The target is a helix-turn-helix LysR-type domain-containing protein from Lactobacillus, and the sequence used here may be just one domain of it. The site is a largely helical surface, with neighboring loops, that draws on both ends of the chain.

Target sequence: MNDPDIMLNYLETLLKESNFTRAAEHLYISQPYLTQLIKRVEKKLGTTIINRDKVPFTLTESGQIYYQYLEC

The binder is an antibody Fv, starting from these chains: VH: QVQLVQSGAEVKKPGASVKVSCKASGYNFAKHPLSWVRQAPGQGIEWMGWILGYFGMENYAQKVQGRVTMTTDRSTSTAYMDLRSLRSDDTAVYYCARGIHGFDNGRITHDTKYVWGQGTTVTVSS VL: DVVMTQSPLSLPVTLGQPASISCRSSQSLVDSGERRKLNWFQQRPGQSPRRLIYKLSNRESGVPDRFSGSGSGTDFTLKISRVEAEDVGFYYCMQEVGMSSTFGGGTKVEIK

A model of the two together, with the target as the first chain:
């Protein structure tokens, strides 16, 4: 798993851009890597952390809890 | 409004255990990380650990590792810190504390708060 | 293990004058997470601590703008631009590393 500060930056950028491709560009990483990273976190937690069905993207309840964990 | 209310003062003998409670109001307690710290008389603040019961995660300070257990009870919105094998240098005021990040419909806000309980005095003397 | 060293231990100040509190980390915070996870707390007499500054320089909601945080490398500073009577108490820096927290030893601010 990644450094909490790095994960916070990824989540914040993803929410701001509300687009995986644009977020990955701003982060200087590949879009498949960003997508796979989010999926691995969701699998480890057993729940989704981002609502992607609508723009702008939002954190699910579990995503908000995870975000606060990373800030801890 | 967000409040953390702790259990009352305790007097214990060396070798005993103490269990301090921290009840939250104003938000869902078990779904947010909670830290425990202590402050010995006339001294600074020492971090003891944190717990996030929602994901089954915890981390304890090395100094108290093996003597401390932190738990949560979601039904009562209460966290517990159980410190065993007490010594005189465990005499301190124990605080629960947490950061609360603001969200608006799943979007991050810049409103944050850091809330402390009122403290629980634990005195360990023979 | 990170050690946080504060100075001065006691800081008598004159009302309306600036005050400055230093915190030094045994490891560079800038290199390992940039200015993140360096916090400042205030503990007024008889009260629980409260957070003033998080992530090096961000003020907590409701904290007056006379408080500011700064720093780089291993050296960090909390400044009070004009001290008020309500600023009396203890001030602590705190660093979070590897999901652990370490507090500085504290600085007592009092009116002379």
């Amino acid at each position: 798993m990644n450094d909490p500060d790095i994960m916070l930056n990824y989540l914040e950028t993803l929410l701001k851009e509300s687009n995986f491709t644009r977020a990955a560009e701003h982060l200087y990483i590949s879009q498949p890597y960003l997508t796979q990273l989010i999926k691995r976190v969701e699998k480890k937690l057993g729940t989704t952390i981002i609502n992607r069905d609508k723009v702008p993207f939002t954190l699910t309840e579990s995503g908000q809890i995870y975000y606060q964990y990373l800030e801890c | 409004q967000v409040q953390l209310v702790q259990s009352g003062a305790e007097v214990k003998k060396p070798g005993a255990s103490v269990k301090v409670s921290c009840k939250a109001s104003g938000y869902n307690f078990a779904k947010h990380p909670l830290s425990w710290v202590r402050q010995a008389p006339g001294q600074g603040i020492e971090w003891m650990g944190w717990i996030l019961g929602y994901f089954g995660m915890e981390n304890y300070a090395q100094k108290v590792q093996g003597r401390v257990t932190m738990t949560t009870d979601r039904s009562t919105s209460t966290a517990y810190m159980d410190l065993r094998s007490l010594r005189s240098d465990d005499t301190a005021v124990y605080y629960c504390a947490r950061g609360i990040h603001g969200f608006d419909n799943g979007r991050i806000t810049h409103d944050t708060k850091y809330v402390w309980g009122q403290g629980t005095t634990v005195t360990v003397s023979s | 293990d990170v050690v946080m060293t504060q100075s001065p231990l006691s800081l008598p100040v004159t009302l309306g004058q600036p005050a400055s509190i230093s915190c030094r980390s045994s490891q560079s915070l800038v290199d390992s997470g940039e200015r993140r996870k360096l916090n400042w707390f205030q503990q007024r007499p008889g009260q629980s601590p409260r957070r003033l500054i998080y992530k090096l320089s961000n003020r907590e909601s409701g904290v007056p703008d006379r408080f500011s945080g700064s720093g780089s490398g291993t050296d960090f500073t909390l400044k009070i631009s004009r001290v008020e009577a309500e600023d009396v108490g203890f001030y602590y820096c705190m660093q979070e590393v590897g999901m652990s927290s370490t507090f500085g030893g504290g600085t007592k601010v009092e009116i002379k």

Numbering runs sequentially along each chain. Binder residues are marked VH or VL, and unmarked residues are the target's. All structures and binding outcomes here are computational estimates, and none has been measured. Each round is compared with the working design, the best found up to that point.

## Round 1: VH 55

The first mutation is VH phenylalanine 55 to proline, in CDR-H2. The starting design cannot be placed reliably on the target, so the phenylalanine has no known partners. The variant is predicted to bind worse and is dropped. Its placement is also uncertain, leaving no contacts to explain the result.

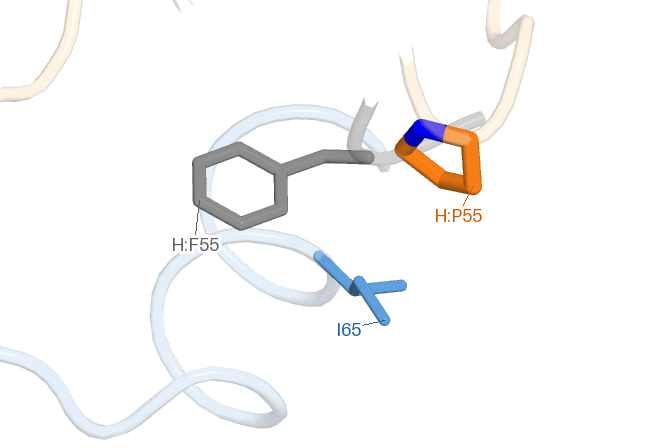
VH Phe55 to proline near Ile65, with the old binder overlaid on the new pose (old side chain gray, new orange, target residues blue). Only one of the repeated predictions is pictured each time, with dashes for its possible hydrogen bonds; the text follows the consensus of the predictions, so the two can differ.

## Round 2: VL 99

VL methionine 99, in CDR-L3 and likewise without known partners, changes to phenylalanine. The modelled interface improves, and this becomes the working design. A credible pose emerges, with the ring against Pro4 and Tyr69. A rigid aromatic group probably fits these nonpolar surfaces better than flexible methionine.

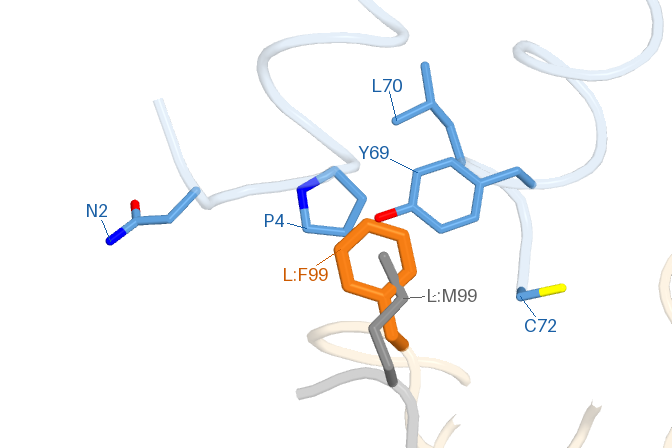
VL Met99 to phenylalanine, with Pro4, Tyr69 and Leu70.

## Round 3: VH 103

VH phenylalanine 103 to glycine removes a CDR-H3 ring that lies against Leu59, Gln64, Tyr67 and Gln68. Predicted affinity is far lower, so the phenylalanine stays. The variant has no dependable pose, suggesting that the ring is an anchor, although glycine may also loosen the loop.

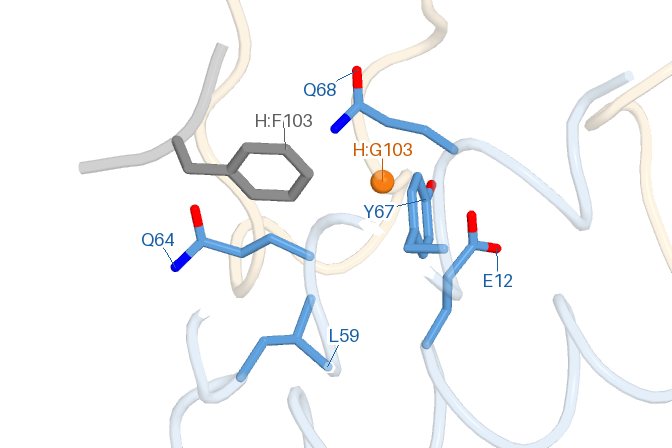
VH Phe103 to glycine, overlaid on the earlier pose, with Leu59, Gln64, Tyr67 and Gln68.

## Round 4: VL 37

Next is VL lysine 37 to arginine, in CDR-L1. The lysine forms a salt bridge with Asp5, hydrogen bonds to the Leu70 backbone and touches Glu71. The mutation is computed to be favorable and is kept. Arginine preserves these contacts and adds a hydrogen bond to the Glu71 backbone, while VL Arg36 gains Leu8 and a salt bridge with Glu12. Arginine's broad guanidinium group likely serves several acceptors more easily than lysine's amine.

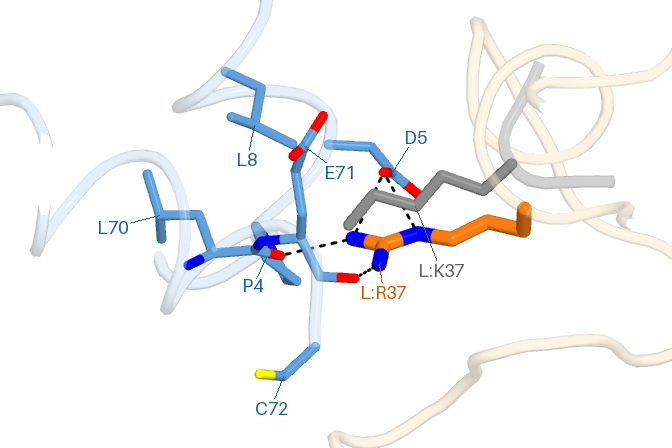
VL Lys37 to arginine, with Asp5, Leu70 and Glu71.

## Round 5: VL 36

VL arginine 36, which rests on Asp5 and Leu8 and pairs with Glu12, changes to proline. This is predicted to diminish binding sharply and is discarded. The complex no longer has a reliable arrangement. Proline removes the charge and constrains the backbone beside VL Arg37, and either effect could be responsible.

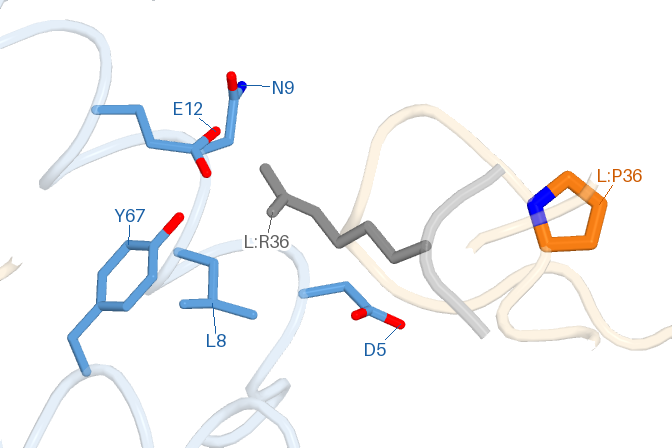
VL Arg36 to proline, overlaid on the earlier pose, with Asp5, Leu8 and Glu12.

## Round 6: VH 101 and VL 96

This round combines VH histidine 101 to arginine with VL glutamate 96 to histidine. The old histidine touches Gln68, and the glutamate only grazes Glu71 and Cys72. Predicted affinity is higher, and both mutations are carried forward.

VH Arg101 lies along Tyr67 and Gln68 and forms a salt bridge with Glu71, which loses its pairing with VL Lys55. VL His96 hydrogen bonds to the backbone of Glu71 and Cys72. Adding a positive charge and removing a negative one plausibly suits this acidic spot, but neither mutation can be credited alone.

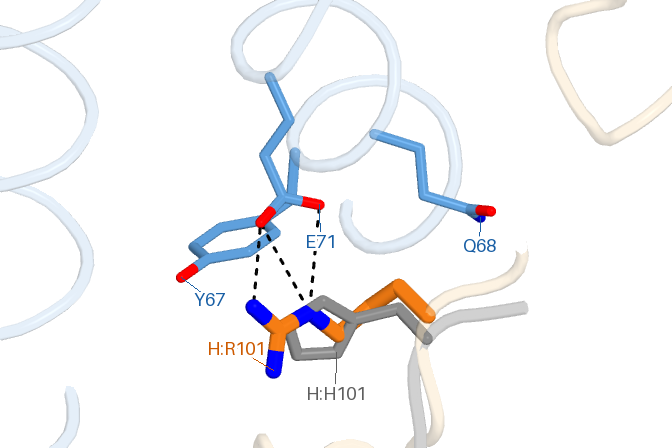
VH His101 to arginine, with Tyr67, Gln68 and Glu71.

## Round 7: VH 50 and VL 99

VH tryptophan 50 to isoleucine is paired with VL phenylalanine 99 to tyrosine. Both old rings contact Tyr69 and Cys72, and the phenylalanine also meets Pro4 and Leu70. The modelled interface deteriorates, and neither mutation is kept. Isoleucine retains the tryptophan's partners, but tyrosine loses Cys72, and the hydrogen bonds from VH Tyr54 to Ser62 and VL Arg37 to Cys72 disappear. The binder seems to shift, though this round cannot say which mutation moves it.

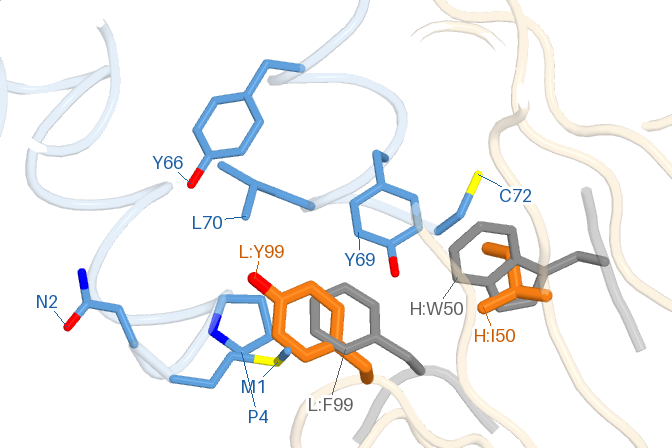
VH Trp50 to isoleucine and VL Phe99 to tyrosine, with Pro4, Tyr69, Leu70 and Cys72.

## Round 8: VH 50

VH tryptophan 50 to valine now changes the residue against Tyr69 and Cys72 on its own. The result is computed to be unfavorable, so tryptophan remains. Valine reaches both partners, yet despite some new contacts elsewhere, VH Tyr54 again loses Ser62 and VH Lys31 loses Glu61. The tryptophan's bulk may hold the surrounding loops in position.

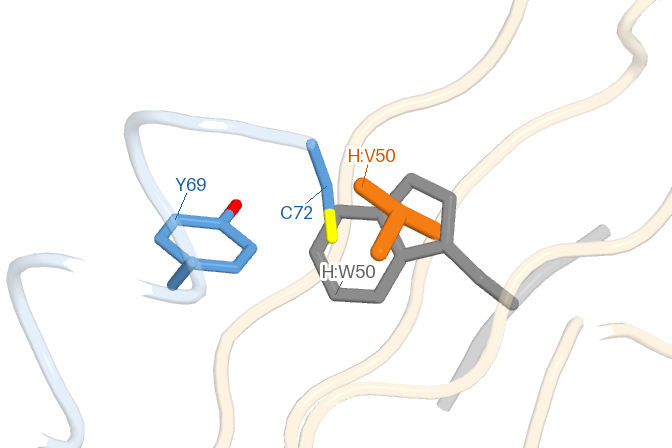
VH Trp50 to valine, with Tyr69 and Cys72.

## Round 9: VL 37

VL arginine 37 changes to serine. The arginine currently touches Pro4 and Glu71, pairs with Asp5 and hydrogen bonds to the backbone of Leu70 and Cys72. The variant is predicted to bind worse and is set aside. Serine merely brushes Asp5, apparently lacking the length and charge to link the two ends of the target.

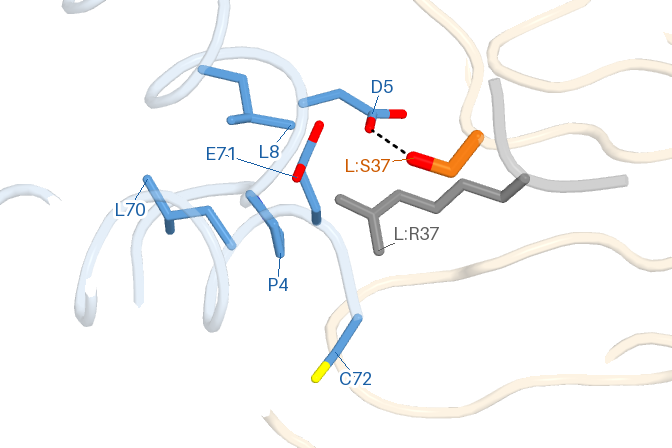
VL Arg37 to serine, with Pro4, Asp5, Leu70 and Cys72.

## Round 10: VL 35

VL arginine 35, which has no consistent partner, changes to asparagine. Predicted affinity is about the same, and the working design stands. Asparagine finds no partner either, which probably explains the tolerance, though VL Asp31 moves close to the similarly charged Asp3.

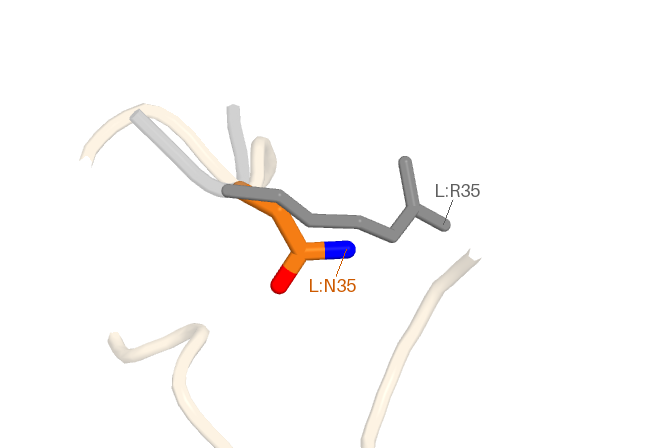
VL Arg35 to asparagine, with no target residue near enough to draw.

## Round 11: VH 50 and VH 101

VH tryptophan 50 to phenylalanine accompanies VH arginine 101 to asparagine. The tryptophan contacts Tyr69 and Cys72, while the arginine spans Tyr67 and Gln68 and pairs with Glu71. Together they are predicted to diminish binding, and both are dropped. Phenylalanine keeps the same partners, but asparagine holds only Gln68, and VL Lys55 reclaims Glu71. Losing the arginine's reach and charge is a plausible cause, although the smaller ring may contribute.

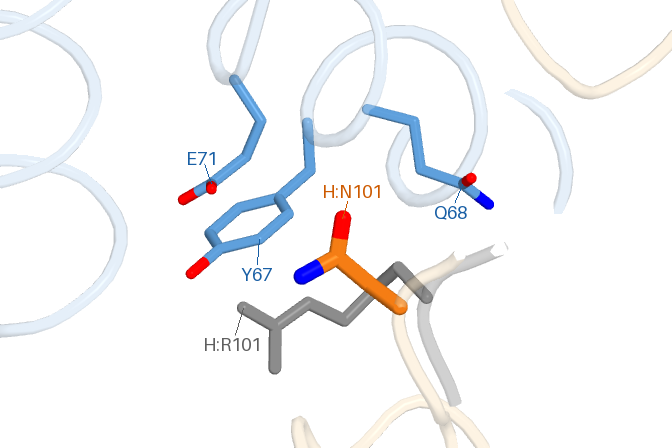
VH Arg101 to asparagine, with Tyr67, Gln68 and Glu71.

## Round 12: VH 54

VH tyrosine 54 to lysine replaces a residue that hydrogen bonds to Ser62 and leans on Ile65. The modelled interface deteriorates, so tyrosine is retained. Lysine keeps Ile65 but not Ser62, and VH Phe55 slips off Tyr66. A flexible, charged chain is probably a poorer cover for this partly nonpolar surface.

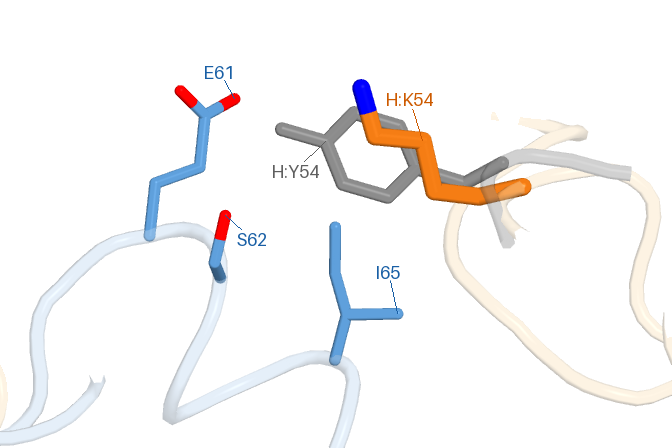
VH Tyr54 to lysine, with Glu61, Ser62 and Ile65.

## Round 13: VH 32 and VH 55

The mutations are VH histidine 32 to glutamine and VH phenylalanine 55 to tyrosine. The histidine hydrogen bonds to Gln68, and the phenylalanine sits among Leu45, Ser62, Ile65 and Tyr66. The pair is computed to be roughly neutral and is not adopted. Glutamine only skims Gln68, tyrosine keeps just Ile65, and VH Tyr54 loses its bond to Ser62. Small gains elsewhere may compensate, but the contacts do not clearly explain the result. That Ser62 bond, at least, seems dispensable.

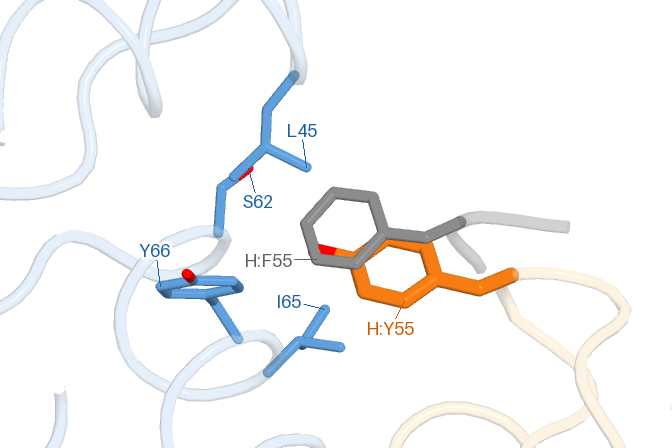
VH Phe55 to tyrosine, with Leu45, Ser62, Ile65 and Tyr66.

## Round 14: VH 108

VH isoleucine 108, which nestles against Leu15 and Tyr67, changes to histidine. Predicted affinity is lower, and the mutation is rejected. Histidine makes no lasting contact, VH Gly106 loses its backbone hydrogen bond with Leu59, and VH Phe103 loses Gln68. The polar ring likely fits this hydrophobic patch poorly and unsettles CDR-H3.

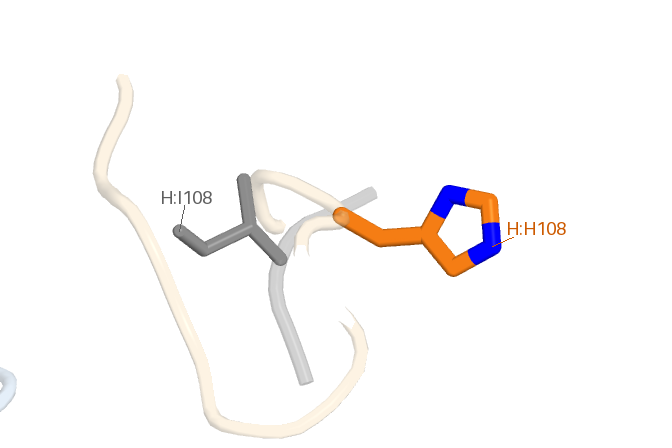
VH Ile108 to histidine, with the old binder overlaid on the new pose and no target residue near enough to draw.

## Round 15: VL 99

VL phenylalanine 99 to tyrosine returns alone, altering the ring that meets Pro4, Tyr69, Leu70 and Cys72. The modelled interface is essentially unchanged, and phenylalanine stays. Tyrosine keeps all these partners, so its hydroxyl appears tolerated. This points to VH Ile50 as the likelier cause of the decline in round 7.

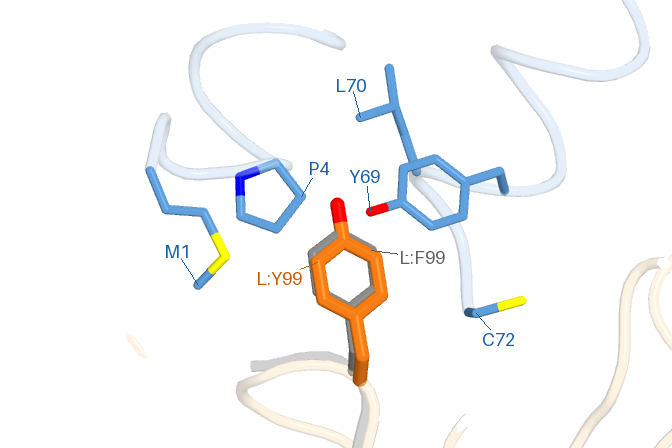
VL Phe99 to tyrosine, with Pro4, Tyr69, Leu70 and Cys72.

## Round 16: VH 105

VH asparagine 105, in marginal contact with Thr58, changes to aspartate. The variant is predicted to bind about as well and is not carried forward. Aspartate is equally distant from Thr58, so the added charge probably has little to act on.

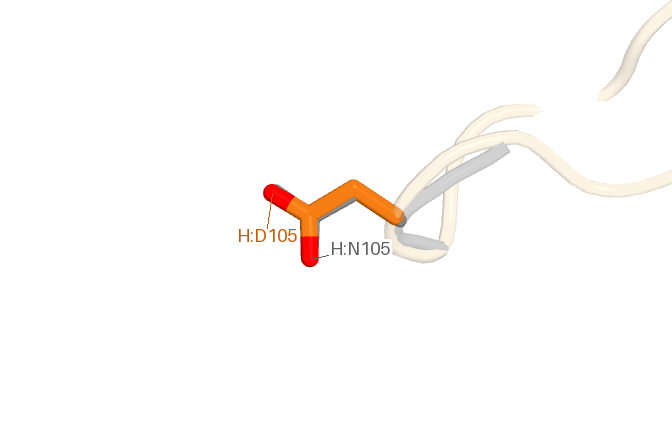
VH Asn105 to aspartate, with no target residue near enough to draw.

## Round 17: VH 108

VH isoleucine 108 to proline revisits the contact with Leu15 and Tyr67. It is predicted to boost binding and joins the working design. Proline keeps both partners, while VH Arg107 trades contacts with Pro56 and Thr58 for Leu15. Unlike histidine, proline preserves a compact nonpolar surface, and it may also stiffen the loop in a useful shape.

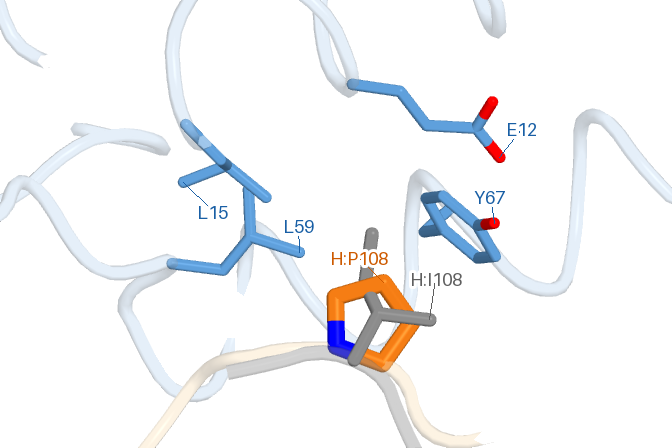
VH Ile108 to proline, with Leu15, Leu59 and Tyr67.

## Round 18: VL 31 and VL 33

VL aspartate 31 to serine is combined with VL glycine 33 to valine. The aspartate sits near the like charges of Asp3 and Asp5, and the glycine has no regular partner. Predicted affinity hardly moves, so neither is kept. Serine touches Asp5, and valine meets Asp5 and Asn9. The contacts do not explain why removing an apparent repulsion brings no gain.

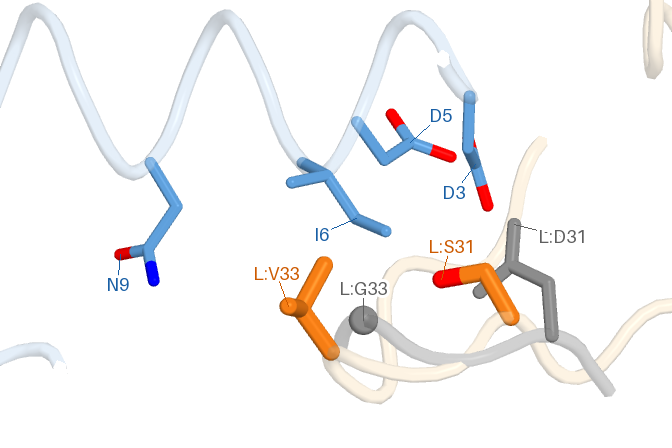
VL Asp31 to serine and VL Gly33 to valine, with Asp3, Asp5 and Asn9.

## What the target wants

The best design is the one from round 17, carrying VH Arg101 and Pro108 with VL Arg37, His96 and Phe99. It is predicted to bind far better than the start, with a confidently modelled interface.

Its sequences are: VH: QVQLVQSGAEVKKPGASVKVSCKASGYNFAKHPLSWVRQAPGQGIEWMGWILGYFGMENYAQKVQGRVTMTTDRSTSTAYMDLRSLRSDDTAVYYCARGIRGFDNGRPTHDTKYVWGQGTTVTVSS VL: DVVMTQSPLSLPVTLGQPASISCRSSQSLVDSGERRRLNWFQQRPGQSPRRLIYKLSNRESGVPDRFSGSGSGTDFTLKISRVEAEDVGFYYCMQHVGFSSTFGGGTKVEIK

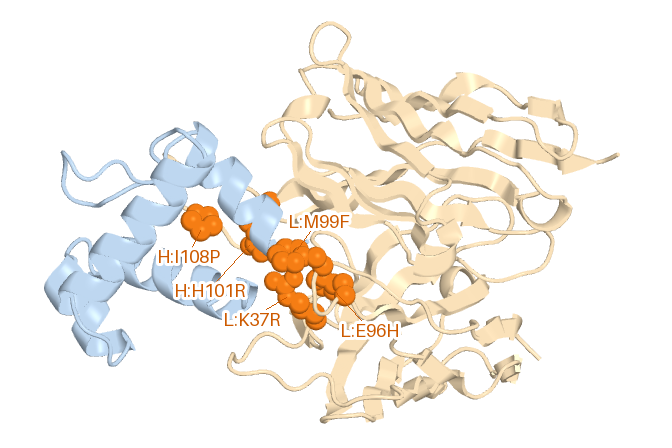
The final complex, with the target pale blue, the binder pale orange and side chains that differ from the start as orange spheres.

The predictions favor aromatic cover along the target's last helix: VH Phe103 against Leu59 and Tyr67, bulky VH Trp50 against Tyr69, VH Tyr54 and Phe55 around Ile65, and phenylalanine or tyrosine at VL 99 beside Pro4 and Tyr69. At Leu15 they favor a compact nonpolar VH 108, with proline the best tried.

The acidic residues appear to want long, positive partners. VL Arg37 links Asp5 to the backbone of Leu70 and Cys72. VH Arg101 pairs with Glu71 and VL His96 bonds to the nearby backbone, though their benefit is seen only jointly. Glu12 pairs with VL Arg36 earlier and VL Arg35 in the final model, so that assignment is less certain.

The predictions argue against glycine at VH 103, small aliphatic residues at VH 50, lysine at VH 54, histidine at VH 108 and serine at VL 37. Proline needs particular care: it is computed to help at VH 108 but to hurt at VH 55 and, severely, at VL 36.